The target is a transposase IS200-like domain-containing protein from Bacteroidota.

Target sequence: MLSGNKLTIKKPQGSYYLTLTIVGWVDIFTRECYQKIIIETLQYYIKNKTLHVYSYCIMSNHIHLIVNVDMEFSLSDIIRDFKKYTSRKIVETIRTEPESRREWLLKHFETAAIIHSKTKNHKVWQDGNHAIELYNERFTWTKVQYIHQNPVRAGLVTSAEFWKYSSASNYQEMISVFPEIYRLTPPLTIVK

Starting binder sequence: KINFDYKSMDKEAKISAIIILVQALAPDLAEGGSELRRALFSFAEKRTEEELNDIIKFLISLL

Predicted complex (target, then binder):
């Protein structure tokens, strides 16, 4: 049995708040087929990589994530691969699913690839992930609450847990579309 | 280094390019479904293409 008395925080696993935005602020995530791509890809990385998803929210043209990864893995590599895979799936879905914006969307993402001198045919995600390192439990909890409130602030729902594509329902112990969320506990007075 | 030919782009590609470059200037803006966006669409519907081009040029000159 491991000793429980070592506990000085050293170089712990990194926790990060991320924002991933669609190039040109295009409202791709207004359709469930695109939202499902995000969730299914995160589920894959939870199962097959050392990624913990503490919180998420899918907005119309961007997503917010609060994630943690062990030091032996590279968060930037995981996010790069996430963007690569989801870009391919989004473009495929634009081509195969009912989509009134199909021609425009494909041309838009193609233009983005040309502007950024990419070797691929389409660019879907804006460069960067607006990462904010989360150094302690209280700051992390504040950000969890903040991203759950985004749909309320946007006037899309009256209460955070009514937004289907966020972890707000998980934290209310409701049925959710993404049960694999690693729920954090609220910091208590014993934390300080 | 820019290596694309703006002059050969059709109108829709030019508009996409403008939006993408504007995002580089203000990457933190998230404009999905805002009241401002709706008001701008309503305003734009009442304008000719020439008027819109002039307004956009003017707004750019203020940056």
């Amino acid at each position: 049995m491991l000793s429980g008395n070592k506990l000085t925080i050293k170089k712990p696993q990194g926790s990060y708040y991320l924002t991933l935005t669609i190039v040109g602020w295009v409202d791709i995530f207004t359709r469930e087929c695109y939202q499902k791509i995000i969730i299914e890809t995160l589920q894959y990385y939870i199962k097959n990589k050392t990624l913990h998803v503490y919180s998420y929210c899918i907005m119309s043209n961007h997503i917010h994530l609060i994630v943690n990864v062990d030091m032996e893995f590279s968060l930037s590599d995981i996010i790069r691969d996430f963007k690569k895979y989801t870009s391919r799936k989004i473009v495929e879905t634009i081509r195969t699913e009912p989509e009134s914006r199909r021609e425009w969307l494909l041309k838009h993402f193609e233009t983005a690839a040309i502007i950024h001198s990419k070797t691929k045919n389409h660019k879907v995600w804006q460069d960067g992930n607006h990462a904010i390192e989360l150094y302690n439990e209280r700051f992390t909890w504040t950000k969890v609450q903040y991203i759950h409130q985004n749909p309320v602030r946007a006037g899309l729902v009256t209460s955070a847990e009514f937004w289907k594509y966020s972890s707000a329902s998980n934290y209310q112990e409701m049925i959710s579309v993404f049960p694999e969320i690693y729920r954090l506990t609220p910091p208590l007075t014993i934390v300080k | 280094k820019i290596n694309f030919d703006y002059k050969s782009m059709d109108k829709e590609a030019k508009i996409s390019a403008i939006i993408i470059l504007v995002q580089a200037l203000a990457p933190d803006l998230a404009e999905g479904g805002s009241e401002l966006r709706r008001a701008l669409f309503s305003f734009a519907e009442k304008r000719t293409e020439e008027e819109l081009n002039d307004i956009i040029k003017f707004l750019i000159s203020l940056l």

All structures and binding effects described here are computed predictions, not measurements.

The first mutant carries M9L in a loop and S16A in helix 1, and is predicted to bind about as strongly as the starting design. Neither version settles into a reliable position on the target, so no contacts can explain the result. The starting design remains the best design so far.

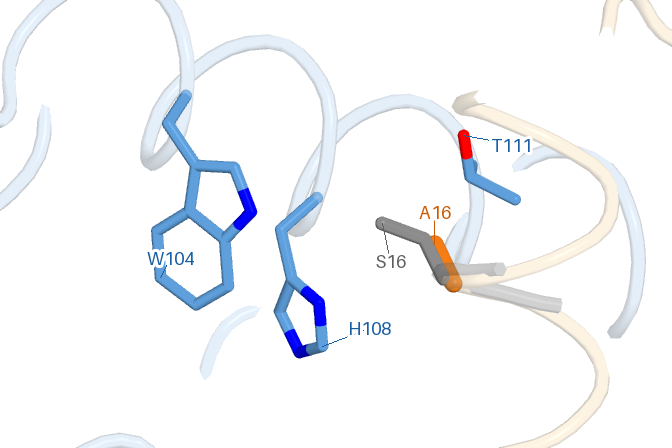
S16A near target Trp104, His108 and Thr111, with the old side chain in gray, the new one in orange and target residues in blue. Each close-up shows one of several predicted models, with close polar atoms joined by dashes; only those that persist from model to model count as bonds in the text.

S16P with the loop edit P27M may make the binder less potent, according to the prediction. Its placement is still uncertain. Proline removes a backbone hydrogen-bond donor and could disturb helix 1, while losing binder Pro27 could loosen the loop. Both edits are dropped.

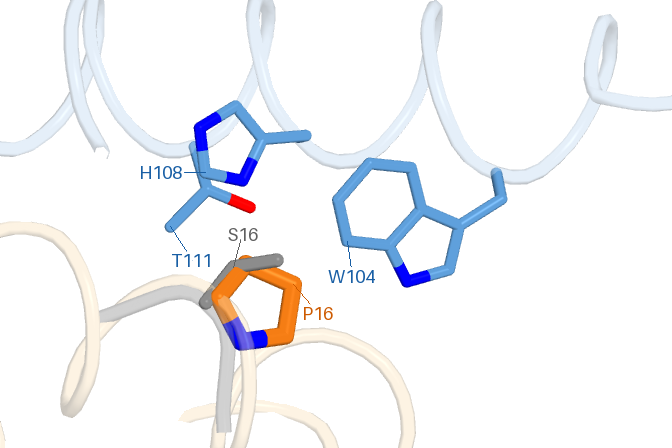
S16P, shown with target Trp104, His108 and Thr111.

The loop edits A30F and R47Q leave the binder's computed hold on the target about as it was. Adding an aromatic ring and removing a positive charge produce no well-defined complex, and neither edit is kept.

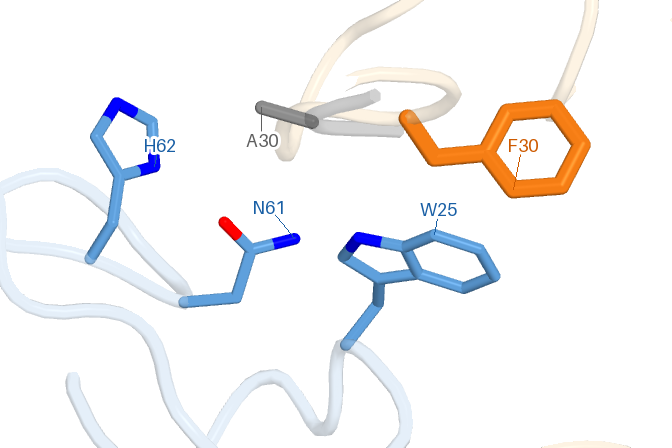
A30F, shown with target Trp25, Asn61 and His62.

Following Q23F in helix 1 and R37K in helix 2, the binder is predicted to bind more weakly. Both edits reduce the capacity for hydrogen bonding, but without a dependable placement the loss cannot be traced to a contact. Binder Gln23 and Arg37 stay.

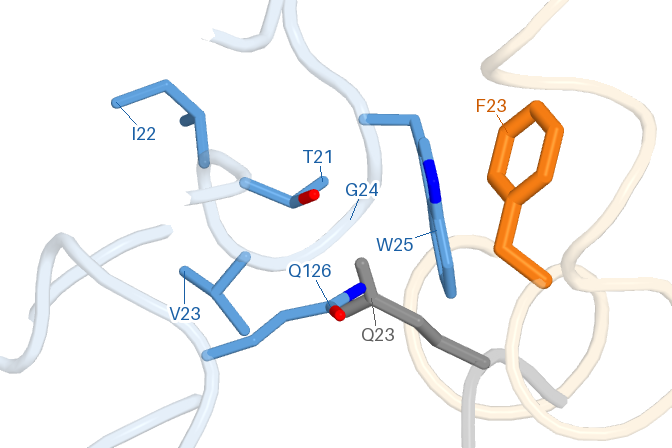
Q23F, shown with target Thr21 through Trp25 and Gln126.

D28R and L29A give a mutant of about the same expected potency as the starting design. They reverse a charge and trim a hydrophobic side chain in one loop, yet the binding position remains unresolved. Neither is carried forward.

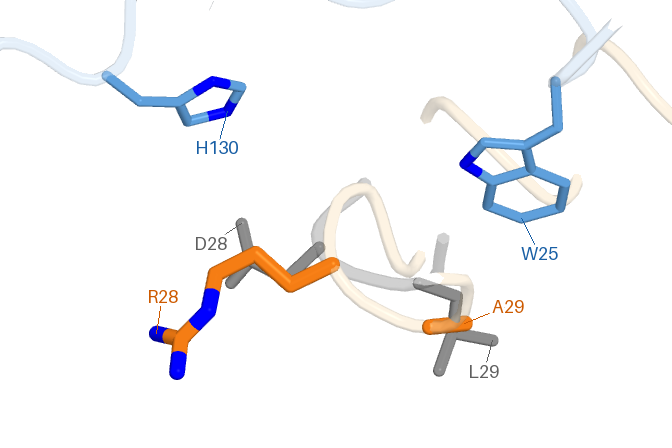
D28R and L29A, shown with target Trp25 and His130.

S16L and P27T loosen the modelled hold on the target, again with no trustworthy contacts to explain it. Like the earlier pairing of S16P with P27M, this mutant replaces binder Ser16 and Pro27 together, so either position could be responsible. The starting design stands.

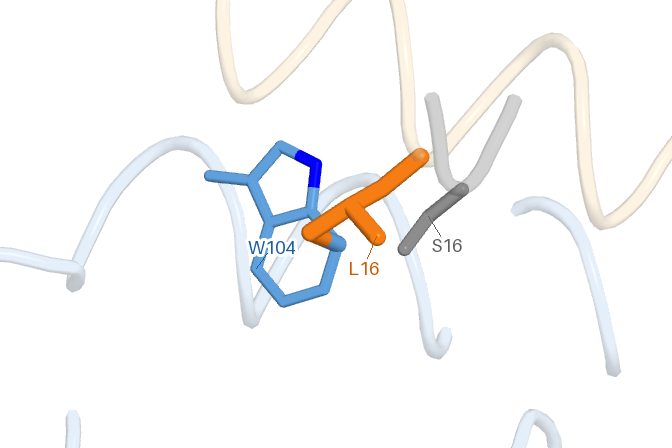
S16L near target Trp104, with the old binder superimposed on the new pose.

With M9F and L40I, the binder is predicted to bind more strongly, and this mutant becomes the best design so far. It now adopts a defined position. Binder Phe9 reaches from its loop to lie against Thr111 and Ile114 on a target helix, while binder Ile40 in helix 2 makes no consistent contact with the target. A rigid ring plausibly suits that helical surface better than flexible methionine, although L40I could help through the binder's own packing.

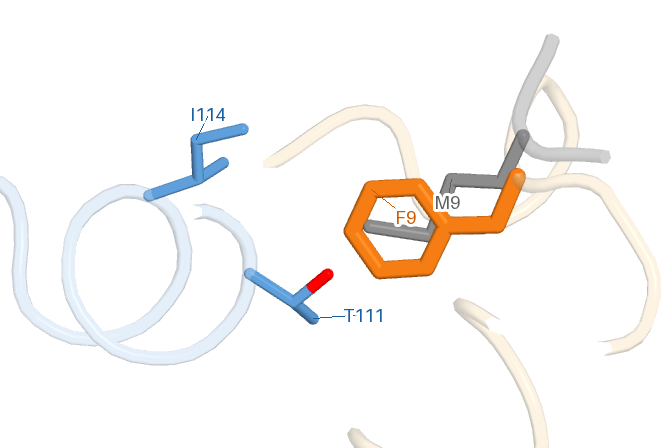
M9F, shown with target Thr111 and Ile114.

Adding A13H, I20Q and A26Y is predicted to render the binder far more potent, and all three are carried forward. In helix 1, binder His13 rests against target Lys107, where alanine only grazed Lys107 and Thr111. Binder Gln20 keeps isoleucine's contacts with target His108, Ala112 and Ile115, gives up Val23, and adds a hydrogen bond to the His108 backbone. Binder Tyr26, in the loop, only brushes target Trp25, as alanine did.

Elsewhere, binder Ile2 meets target Ile115, binder Ala30 meets target His62, and binder Ser34 hydrogen-bonds to target Asp27, while binder Ser16 loses its packing against target His108. Such scattered changes suggest that the whole binder seats better, but no single edit can take the credit.

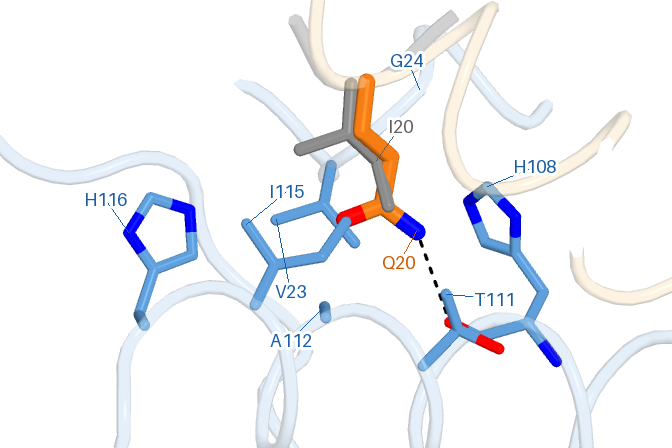
I20Q among target Val23, His108, Ala112 and Ile115.

Q20I and A24D tighten the computed hold further, making this the best design so far. The restored binder Ile20 fits among target Val23, His108, Thr111, Ala112 and Ile115, a largely nonpolar site, at the cost of glutamine's backbone hydrogen bond. Binder Asp24 hydrogen-bonds to target His116, where alanine had no lasting contact. Binder Ser16 regains its packing against target His108, and binder Gln23 loses a hydrogen bond to target Gln126.

Both the hydrophobic fit and the pairing of carboxylate with histidine could contribute. Glutamine at binder position 20 is evidently not required, despite arriving in a much improved mutant.

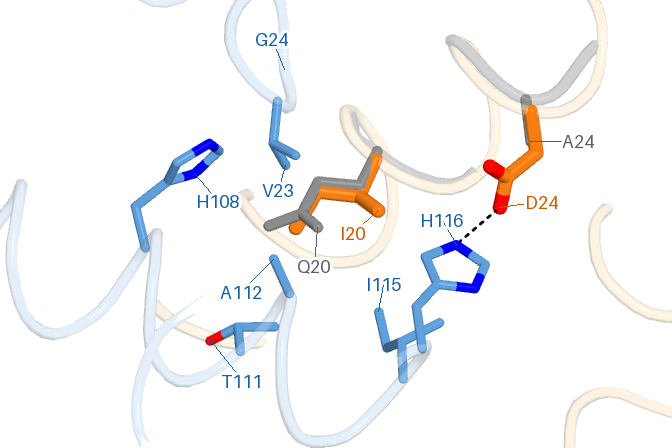
Q20I and A24D among target Val23, His108, Thr111, Ala112, Ile115 and His116.

Following H13A, S16A and Q23N, all in helix 1, predicted binding is about as strong as before. Binder Ala13 only skims target Lys107 and Thr111, and binder Ala16 keeps target Thr111 but loses serine's hydrogen bond and packing with His108. Binder Gln23 hydrogen-bonds to the backbone of target Ile22 and Gly24, whereas the shorter asparagine keeps the Gly24 bond and adds one to Gln126.

Binder Glu12 also gains contact with target Lys107, while binder Pro27 loses its backbone bond to target Gln126 and binder Glu31 its packing against target Asn150. Gains and losses may offset each other. The edits are not kept.

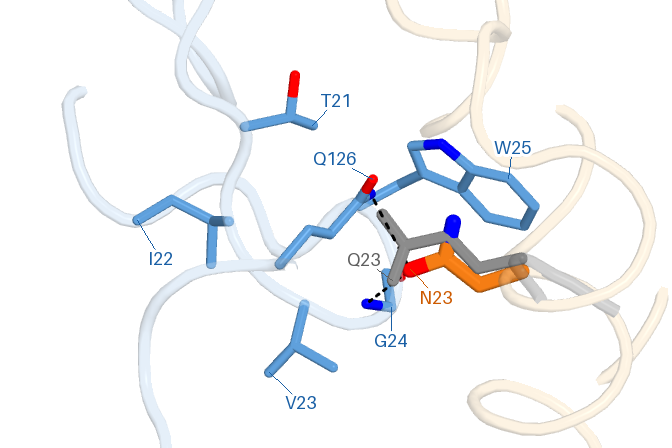
Q23N, shown with target Thr21 through Trp25 and Gln126.

L29I and A30T are expected to leave the binder about equally potent. Binder Ile29, like leucine, lies against target Trp25 and keeps a backbone hydrogen bond to it, which may explain why the swap is tolerated. Binder position 30 trades target His62 for Thr19. Binder Pro27 gains a backbone bond to target His130, while binder Asp28 and Glu31 lose packing against target His130 and Asn150, respectively. The best design so far is unchanged.

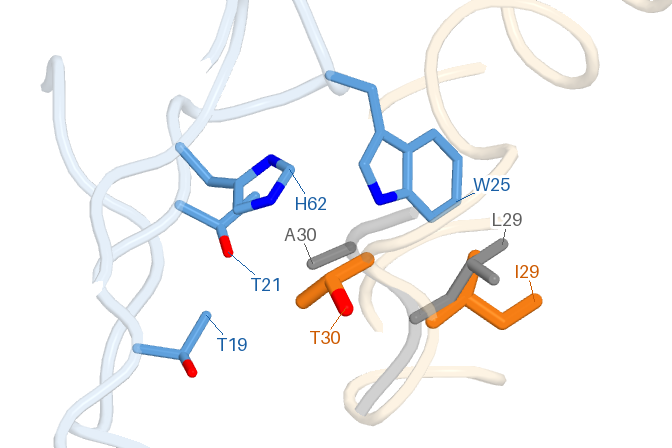
L29I and A30T, shown with target Thr19, Thr21, Trp25 and His62.

D10L and V22L leave the modelled hold much as it was, and are set aside. Binder Asp10 only grazes target Lys107, and leucine there finds no regular partner. Binder Leu22 makes less contact with target Trp25 than valine does, but binder Ile19 now meets that ring, perhaps compensating.

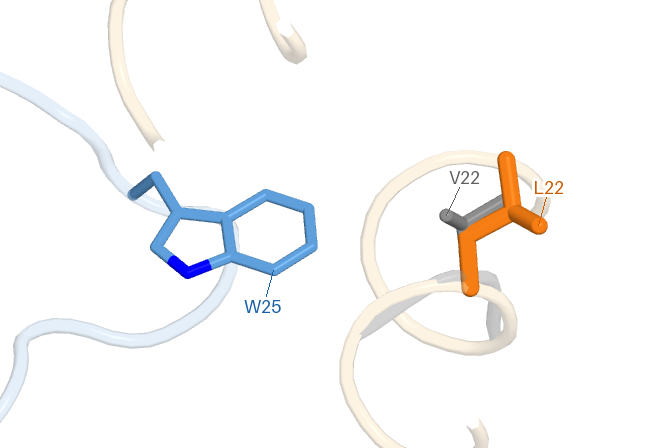
V22L beside target Trp25.

After E12R and I20F, the binder is predicted to bind far more weakly, so both are dropped. Binder Arg12 lies against target Trp104, as glutamate does. Binder Phe20 keeps isoleucine's partners and extends to target Gly24 and His116, and binder Ile19 gains target Trp25. However, binder Ser16 loses packing against target His108, and binder Pro27 loses its backbone bond to target Gln126.

The ring may be too bulky for the site, touching more of the target while displacing its neighbours. The charge reversal at binder position 12, near target Lys107, could also be to blame.

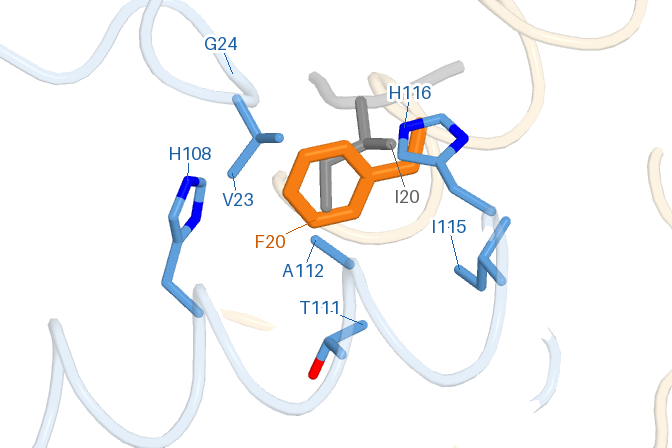
I20F among target Val23, Gly24, His108, Thr111, Ala112, Ile115 and His116.

D28V and S34T yield about the same computed potency as the best design so far. Binder Val28 still rests against target His130 but cannot make aspartate's hydrogen bond. Binder Thr34 preserves serine's hydrogen bonds to target Asp27 and Asn61 and adds packing against Asp27, suggesting that either small hydroxyl side chain serves. Binder Glu31 loses packing against target Asn150. Neither edit is retained.

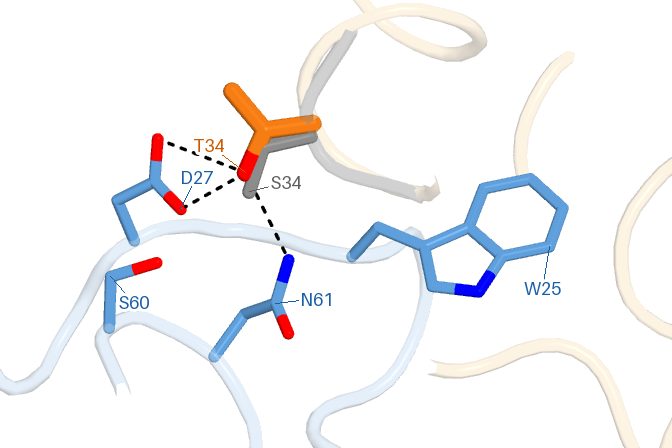
S34T, shown with target Trp25, Asp27, Ser60 and Asn61.

F9L and Q23N leave the predicted hold far looser, and the mutant is discarded. The binder no longer has a reliable position, so the contacts of its Phe9 with target Thr111 and Ile114, and of its Gln23 with the target loop, have no clear counterparts. Q23N is tolerated alongside H13A and S16A, which points to F9L as the likelier cause. Leucine at binder position 9 also gives no defined complex in the first mutant, though neither case tests it alone.

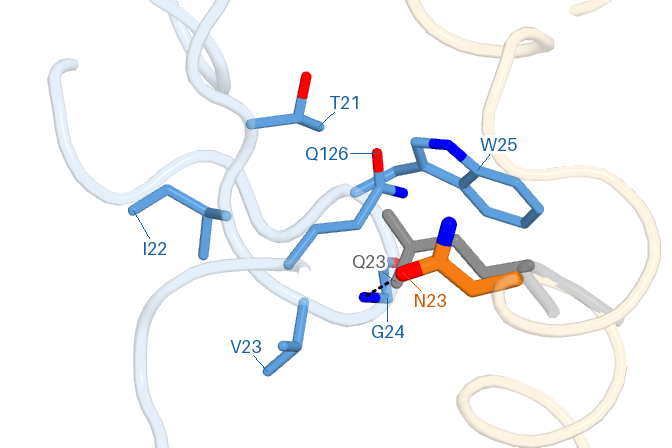
Q23N, shown with target Ile22, Val23, Gly24, Trp25 and Gln126.

Following D10E, H13S and L21M, the binder is expected to bind about as strongly as before. Binder Glu10 and Met21 lose their predecessors' faint contacts with target Lys107 and Ile115, respectively, while binder Ala17 picks up target Ile115. Binder Ser13 only brushes target Lys107 and Thr111, again suggesting that histidine's packing there is dispensable. These edits are not adopted.

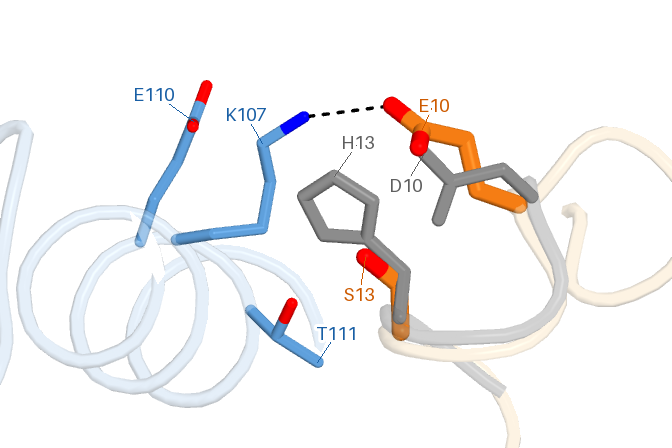
H13S and D10E, shown with target Lys107, Glu110 and Thr111.

The best design overall is the one reached with Q20I and A24D. It differs from the start by M9F, A13H, A24D, A26Y and L40I, and is predicted to bind far more strongly, through a confidently modelled interface.

Final binder sequence: KINFDYKSFDKEHKISAIIILVQDLYPDLAEGGSELRRAIFSFAEKRTEEELNDIIKFLISLL

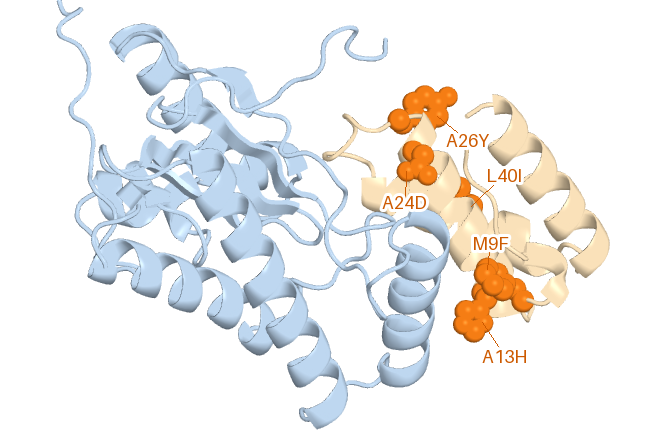
The whole final complex, with the target in pale blue, the binder in pale orange and the side chains that differ from the start as orange spheres.

Along the target helix from Trp104 to His116, the predictions favor a binder with phenylalanine at position 9 against target Thr111 and Ile114, isoleucine at 20 between that helix and target Val23, and aspartate at 24 to hydrogen-bond with target His116. These preferences are inferred from edits made in combination.

At the target loop from Ile22 to Asp27, they favor an amide at binder position 23 to engage the backbone, aliphatic side chains at 22, 29 and 36 around target Trp25, and a small hydroxyl at 34. The final model also has binder Arg37 and Arg38 forming salt bridges with target Asp27, and binder Glu31 hydrogen-bonding to target His64 and Asn150, though no mutant isolates their value.

Binder positions 10, 13, 21, 28 and 30 tolerate the substitutions tried on the final design. The predictions argue against shrinking binder Phe9 to leucine, combining a bulky ring at 20 with a positive charge at 12, replacing binder Ser16 and Pro27 together, or pairing Q23F with R37K.